Scientist: How does an antibody grip a site made mostly of charged and polar side chains, which water already solvates well? Our target is a DUF2188 domain-containing protein from Campylobacterota.

Its sequence is: MSRVSVSKHEKGWQAKVAGNERASKVCSTQAECREYGIELAKKNNAEFTLHGRNGQIREKNSYGNDPRSIKG

The starting antibody Fv is: VH: EVQLVESGGGLVKPGGSLRLSCAASGFTFSEDTMHWVRQTPEKRLEWVATIDPDGDNKYFPDSVKGRFTISRDNAKNSLYLQMNSLRAEDTAVYYCARLDFFRINGEPINNVVWGQGTTVTVSS VL: DIVMTQTPLSLSVTPGQPASISCKSSQRLSDDGDDDELNWYLQKPGQSPQLLIYYASYRASGVPDRFSGSGSGTDFTLKISRVEAEDVGVYYCMQDYENPLTFGGGTKVEIK

Co-folded model of the target and the binder:
Amino acid sequence: MSRVSVSKHEKGWQAKVAGNERASKVCSTQAECREYGIELAKKNNAEFTLHGRNGQIREKNSYGNDPRSIKG
Amino acid sequence: EVQLVESGGGLVKPGGSLRLSCAASGFTFSEDTMHWVRQTPEKRLEWVATIDPDGDNKYFPDSVKGRFTISRDNAKNSLYLQMNSLRAEDTAVYYCARLDFFRINGEPINNVVWGQGTTVTVSS
Amino acid sequence: DIVMTQTPLSLSVTPGQPASISCKSSQRLSDDGDDDELNWYLQKPGQSPQLLIYYASYRASGVPDRFSGSGSGTDFTLKISRVEAEDVGVYYCMQDYENPLTFGGGTKVEIK
Repeated sequence: MSRVSVSKHEKGWQAKVAGNERASKVCSTQAECREYGIELAKKNNAEFTLHGRNGQIREKNSYGNDPRSIKG
Repeated sequence: EVQLVESGGGLVKPGGSLRLSCAASGFTFSEDTMHWVRQTPEKRLEWVATIDPDGDNKYFPDSVKGRFTISRDNAKNSLYLQMNSLRAEDTAVYYCARLDFFRINGEPINNVVWGQGTTVTVSS
Repeated sequence: DIVMTQTPLSLSVTPGQPASISCKSSQRLSDDGDDDELNWYLQKPGQSPQLLIYYASYRASGVPDRFSGSGSGTDFTLKISRVEAEDVGVYYCMQDYENPLTFGGGTKVEIK
């Protein structure tokens, strides 16, 4: 099971696969990396997380064949 | 019930130190980013510190950086604020808080909890 | 630092009448296509802040539908369609778009 995260980086933003040391992409804007990260997560049937500028999680999506949802 | 209960406030002289505690219950404390926010006598709200779930990343505004330290003990569901070199302008009610806002599969979610606050007075 | 400017500083409202509070930020609180990271709190006398609105327009659980938020970018509004006695207190906007987290100066609402 893989996870793709978008977070703040020294040179802007990064999209990174969990477990990898290196970012898959470094972007100048959050939106650019979000678009890339979502497409990467879709291709890998992965979970996606987006972090805001202050490091807090702002978005969580699950893609592919794992339709997990949070139920109350 | 989800609760945050602060303690450790009191009267302290300028230059002194004080340690605040926050006991958390009713949620998985170890998974959440936690904050300290203070309210001055003029009723302004000011962010004071943030600590991420595992305690590795800590953030402070310039007004307290170098004087205040934030920490957590996830085994005890506890958050702490160590305040050193206190000044009159640090006089406030101090709240611990969880301030989470995010979307899950497009659905907007909030997980917001404030404690009742503990009063710190810095006076000669 | 993002400066949050609230107006008015205080409101005295006849019971049952509407109220409107403005919050302006010194820079936008969203990236393109994303939510505005603007929240509204009410602090009733003697209580801690309680969340009313998040993402500029979503009501928190248990908040009456007479409260609504609107706006985007740098200009945000909280409206109370019909003020009740329990609505008295100080209202604050807050941004959590970037550090330092900042609050508006507050708007005191009272019944006249």

Colleague: Every structure and binding effect here is a computational prediction, with no experimental measurement behind it. Numbering is sequential along each chain, and HC and LC mark the antibody's heavy and light chains.

The site centres on a target loop, R53 to I57, and the following strand, R58 to S62. HC R103 and N105, in CDR-H3, pair backbone to backbone with that strand. LC D31 forms a salt bridge with target R53, while LC E37 and D96 do so with target R58.

Scientist: What happens with HC L99D and G106P together?

Colleague: Predicted binding is sharply reduced. Originally HC L99 grazes target Q56 and HC G106 grazes target N61, but the variant has no reliable pose. A new charge or a stiffer backbone could disturb CDR-H3, and the two effects can't be separated.

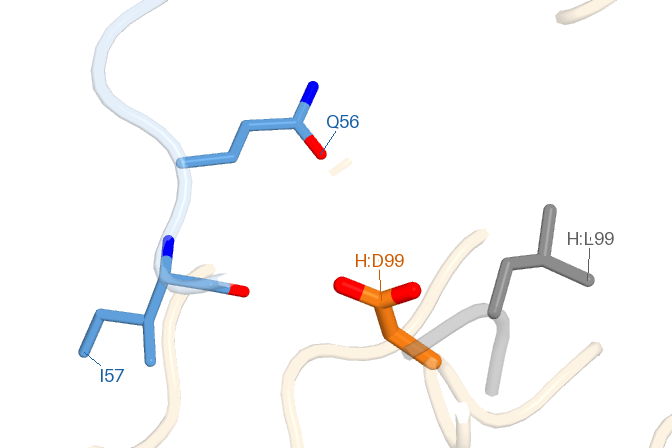
HC L99D near target Q56 and I57, with the old binder overlaid on the new pose, the old side chain gray, the new one orange and target residues blue. These views use one predicted model apiece and draw its polar contacts as dashes; the description keeps to bonds found in a majority of the models.

Scientist: And LC D32Y with Y97W?

Colleague: Predicted binding is essentially unchanged, so the start remains the incumbent. LC W97 still lies against target R53 but lacks tyrosine's hydrogen bond to it, and LC Y32 loses a faint contact with target A31. That hydrogen bond seems dispensable in this pairing.

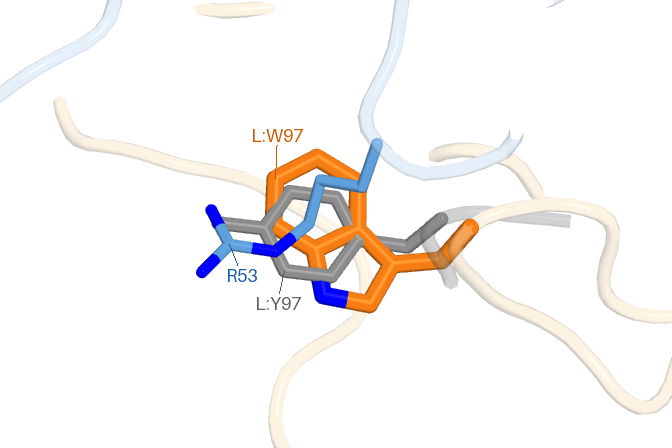
LC Y97W beside target R53.

Scientist: What about HC F102W alone?

Colleague: It ranks far worse. HC F102 rests against target R58, whereas the tryptophan variant can't be placed with confidence. The larger ring may be hard to fit beside the paired backbones.

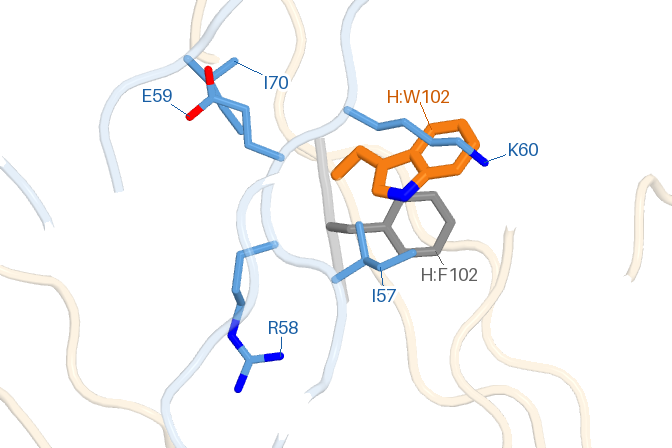
HC F102W with target I57, R58, E59, K60 and I70.

Scientist: How do HC F102E and R103E fare?

Colleague: They are predicted to destabilize the complex severely. HC F102's packing on target R58 and HC R103's backbone bonds to target R58 and K60 give way to an uncertain pose. Acidic side chains apparently don't suit every position facing a basic site.

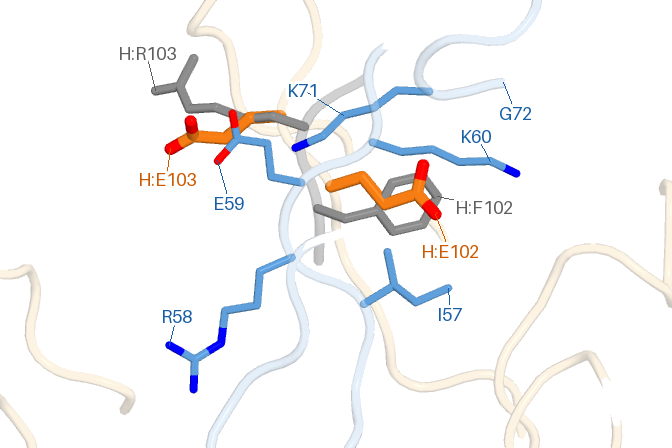
HC F102E and R103E with target I57 to K60, K71 and G72.

Scientist: Suppose HC R103E comes with LC E98Q instead?

Colleague: That variant also ranks far worse. In the incumbent, LC E98 lies against target R53 and HC R103 pairs with the strand; the new contacts are too uncertain to describe. HC R103E is a suspect because it recurs, but it never appears alone.

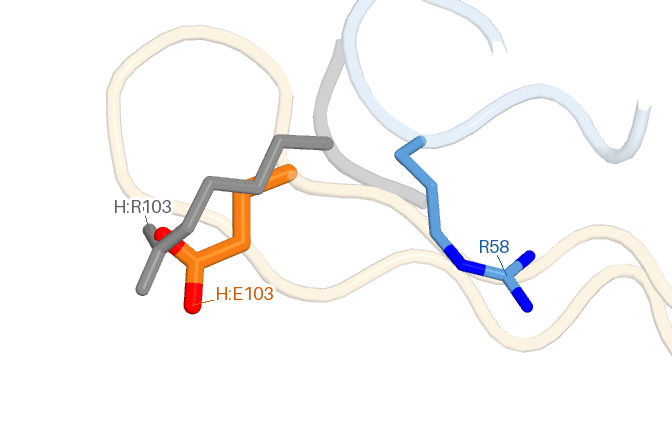
HC R103E near target R58.

Scientist: What does HC F102L do?

Colleague: Predicted binding is greatly improved, and this becomes the incumbent. Where phenylalanine packs only against target R58, leucine reaches I57, R58 and K60. Arginine and lysine have hydrocarbon stems beneath their charged tips, and a compact aliphatic side chain probably fits among these and the isoleucine better than a flat ring.

Elsewhere, target Q56 gains packing from HC T33 and a hydrogen bond from the HC L99 backbone, while LC E98 loses its packing on target R53.

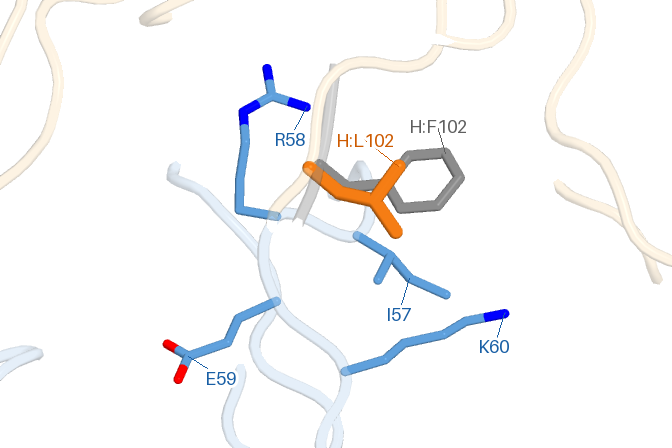
HC F102L beside target I57, R58, E59 and K60.

Scientist: What about adding LC D34G and N99H?

Colleague: The pair is predicted to boost binding, and both are carried forward. LC H99 sits against target N54 as asparagine does, and LC G34 gives up a marginal contact with target Q30. Those local changes explain little.

Further off, HC D100 gains a hydrogen bond to target Q56. Two starting contacts also return: the HC F101 backbone bond to target R58 and LC D31's packing on target Q30. The loops may settle differently, though neither mutation earns the credit alone.

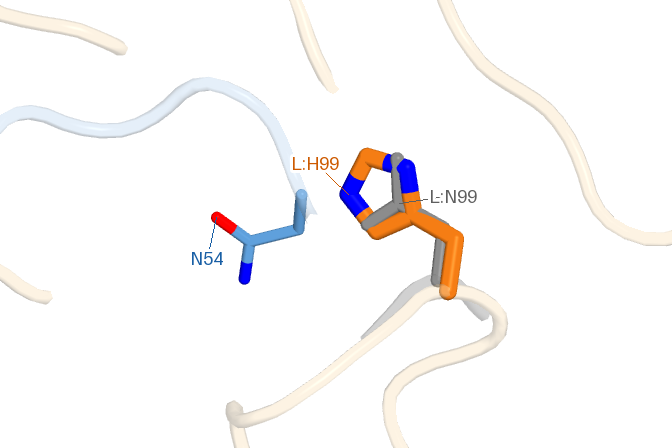
LC N99H beside target N54.

Scientist: And HC T33F with LC D31E?

Colleague: This variant ranks better and takes over as incumbent. HC F33 covers target G55 as well as the Q56 that threonine contacts. LC E31 keeps the salt bridge to target R53 and the packing on Q30, and also reaches W13. Both larger side chains plausibly bury more surface, and either could outweigh the loss of HC D100's hydrogen bond to target Q56.

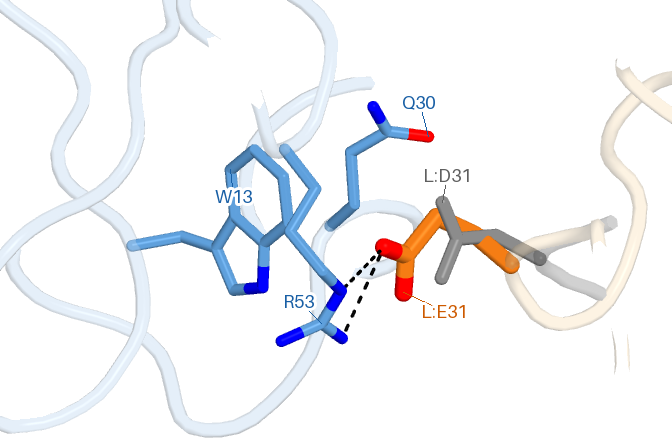
LC D31E with target W13, Q30 and R53.

Scientist: What comes of HC D100E and F101M?

Colleague: They leave predicted binding about level, so the incumbent stays. Either acid at HC 100 only brushes target Q56. HC 101 still bonds to target R58 through its backbone, which may explain why the side chain can change. The HC L99 backbone bond to target Q56 disappears without an evident net cost.

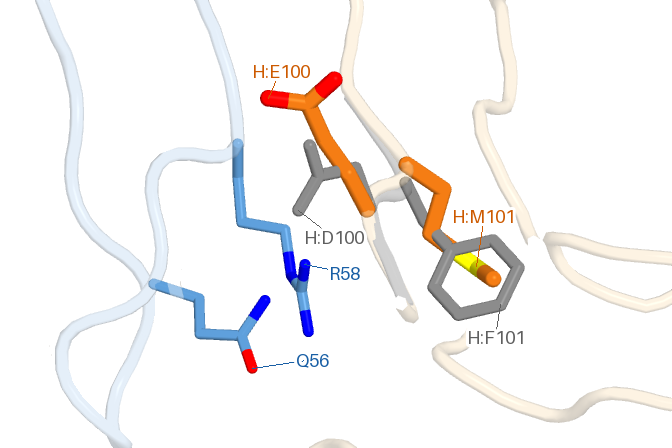
HC D100E and F101M near target Q56 and R58.

Scientist: How about HC L102Q with R103D?

Colleague: They are predicted to diminish binding drastically. No dependable pose replaces the leucine packing and strand pairing. A polar amide may be a poor substitute against those hydrocarbon stems, or an acid at HC 103 may be the trouble.

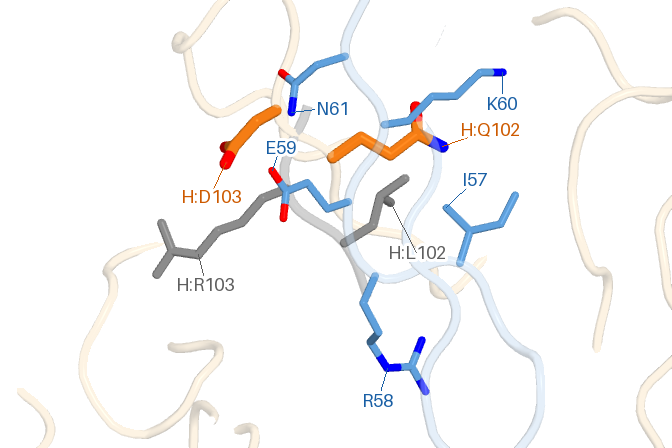
HC L102Q and R103D alongside target I57 to N61.

Scientist: And HC L102W with LC E37D?

Colleague: Predicted binding is reduced. HC W102 contacts target I57 and R58 but loses K60. The shorter LC D37 keeps the salt bridge to target R58 without glutamate's packing. Target Q56 also loses its hydrogen bonds to HC H35 and the HC L99 backbone. This agrees with the earlier tryptophan result, although the LC mutation may contribute.

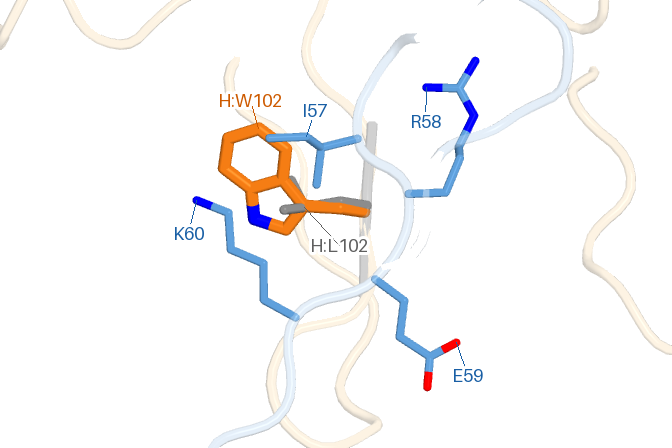
HC L102W beside target I57 to K60.

Scientist: What happens with HC L102M and R103Y?

Colleague: The variant ranks about even with the incumbent and isn't kept. Like leucine, HC M102 lies against target I57, R58 and K60, and HC Y103 preserves the backbone bonds to target R58 and K60. So HC 103 seems not to need a positive charge, and HC 102 accepts another nonpolar, nonaromatic side chain.

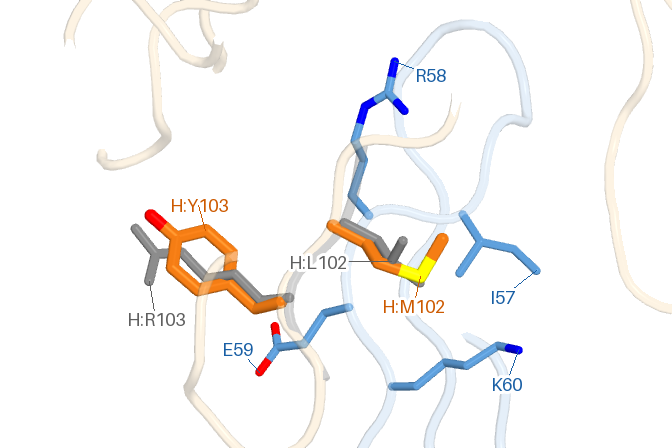
HC L102M and R103Y alongside target I57 to K60.

Scientist: What is the effect of HC D100P?

Colleague: It is predicted to destabilize the complex strongly. Aspartate only skims target Q56 and proline makes no lasting contact, so direct contacts don't account for the drop. Proline restricts the backbone and removes its amide hydrogen, which may distort CDR-H3.

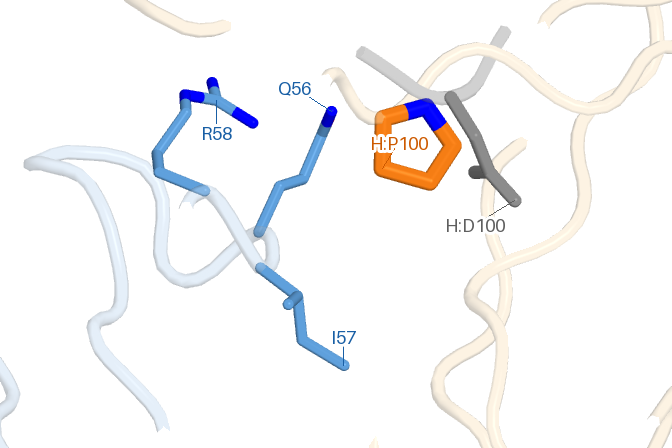
HC D100P near target Q56, I57 and R58.

Scientist: And HC E31L with G106P?

Colleague: That ranks far worse. HC 31 has no stable target contact in either form, and HC P106 loses glycine's slight touch on target N61. More tellingly, HC N105 loses its hydrogen bonds to the backbone of target K60 and S62, and HC L99 its bond to target Q56. Proline may pull its neighbour off the strand. Both variants with HC G106P do badly, though neither isolates it.

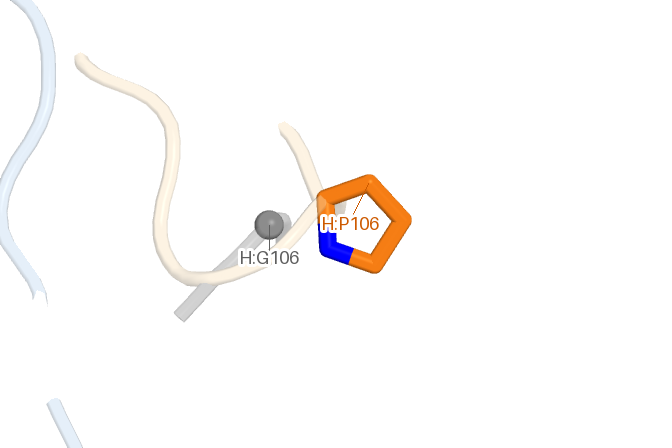
HC G106P, with no target residue near enough to draw.

Scientist: How do HC F33Y and F101N compare?

Colleague: Predicted binding is about unchanged, and the incumbent holds. HC Y33 keeps the packing on target G55 and Q56 and adds a hydrogen bond to the G55 backbone. HC N101 retains the backbone bond to target R58, and HC D100 bonds to target Q56 again. The extra bonds may only repay the cost of removing water from polar groups.

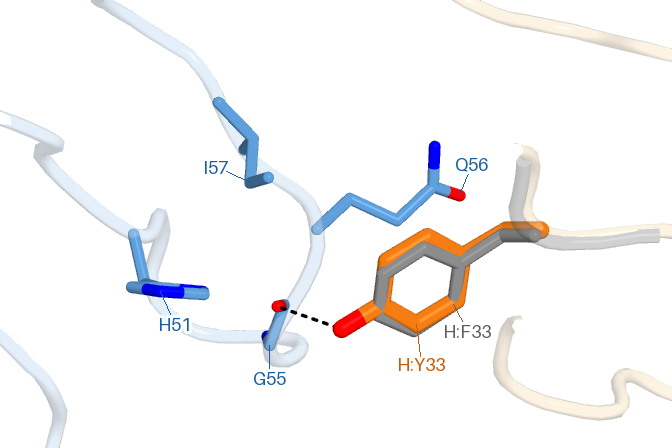
HC F33Y with target H51, G55, Q56 and I57.

Scientist: What about HC H35N?

Colleague: It ranks much the same and isn't adopted. Histidine's hydrogen bond to target Q56 goes, and the shorter asparagine makes no persistent contact, suggesting that this bond contributes little.

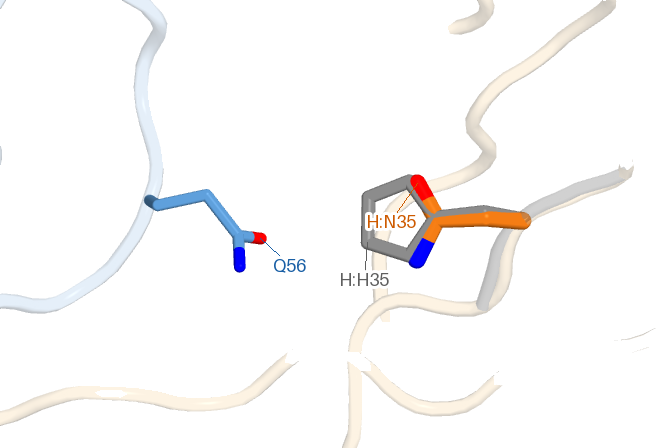
HC H35N near target Q56.

Scientist: Which design ranks best overall?

Colleague: The one carrying HC T33F and F102L with LC D31E, D34G and N99H. It ranks far better than the start, and its interface is predicted with confidence.

Its sequence is: VH: EVQLVESGGGLVKPGGSLRLSCAASGFTFSEDFMHWVRQTPEKRLEWVATIDPDGDNKYFPDSVKGRFTISRDNAKNSLYLQMNSLRAEDTAVYYCARLDFLRINGEPINNVVWGQGTTVTVSS VL: DIVMTQTPLSLSVTPGQPASISCKSSQRLSEDGGDDELNWYLQKPGQSPQLLIYYASYRASGVPDRFSGSGSGTDFTLKISRVEAEDVGVYYCMQDYEHPLTFGGGTKVEIK

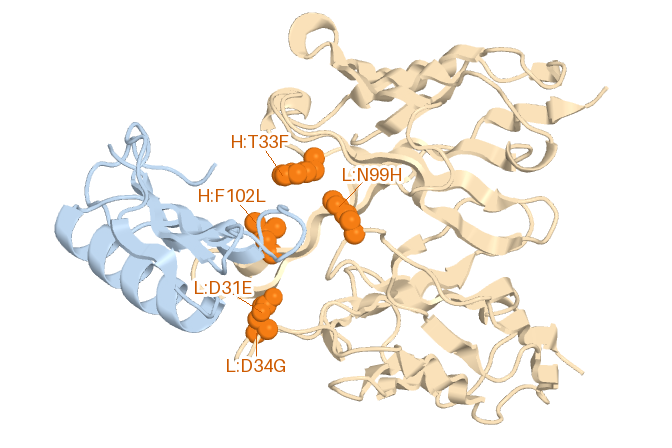
The whole final complex, with the target pale blue, the binder pale orange and side chains that differ from the start as orange spheres.

Scientist: So what does this target want from a binder?

Colleague: The predictions favor a CDR-H3 whose backbone bonds to the target strand through HC 101, 103 and 105, with some side-chain freedom at the first two. The clearest preference is for a medium aliphatic residue at HC 102, leucine or apparently methionine, against target I57, R58 and K60.

Around that core, the favored design has acids at LC 31, 37 and 96 for target R53 and R58, a ring at LC 97 against target R53, and another at HC 33 over target G55 and Q56. Support for HC F33 and for LC E31, G34 and H99 comes from paired mutations.

The predictions argue against tryptophan at HC 102 and proline at HC 100. From combined mutations only, they also disfavor proline at HC 106, polar residues at HC 102 and acids at HC 103. Overall, they favor close packing and intact backbone pairing over extra side-chain hydrogen bonds.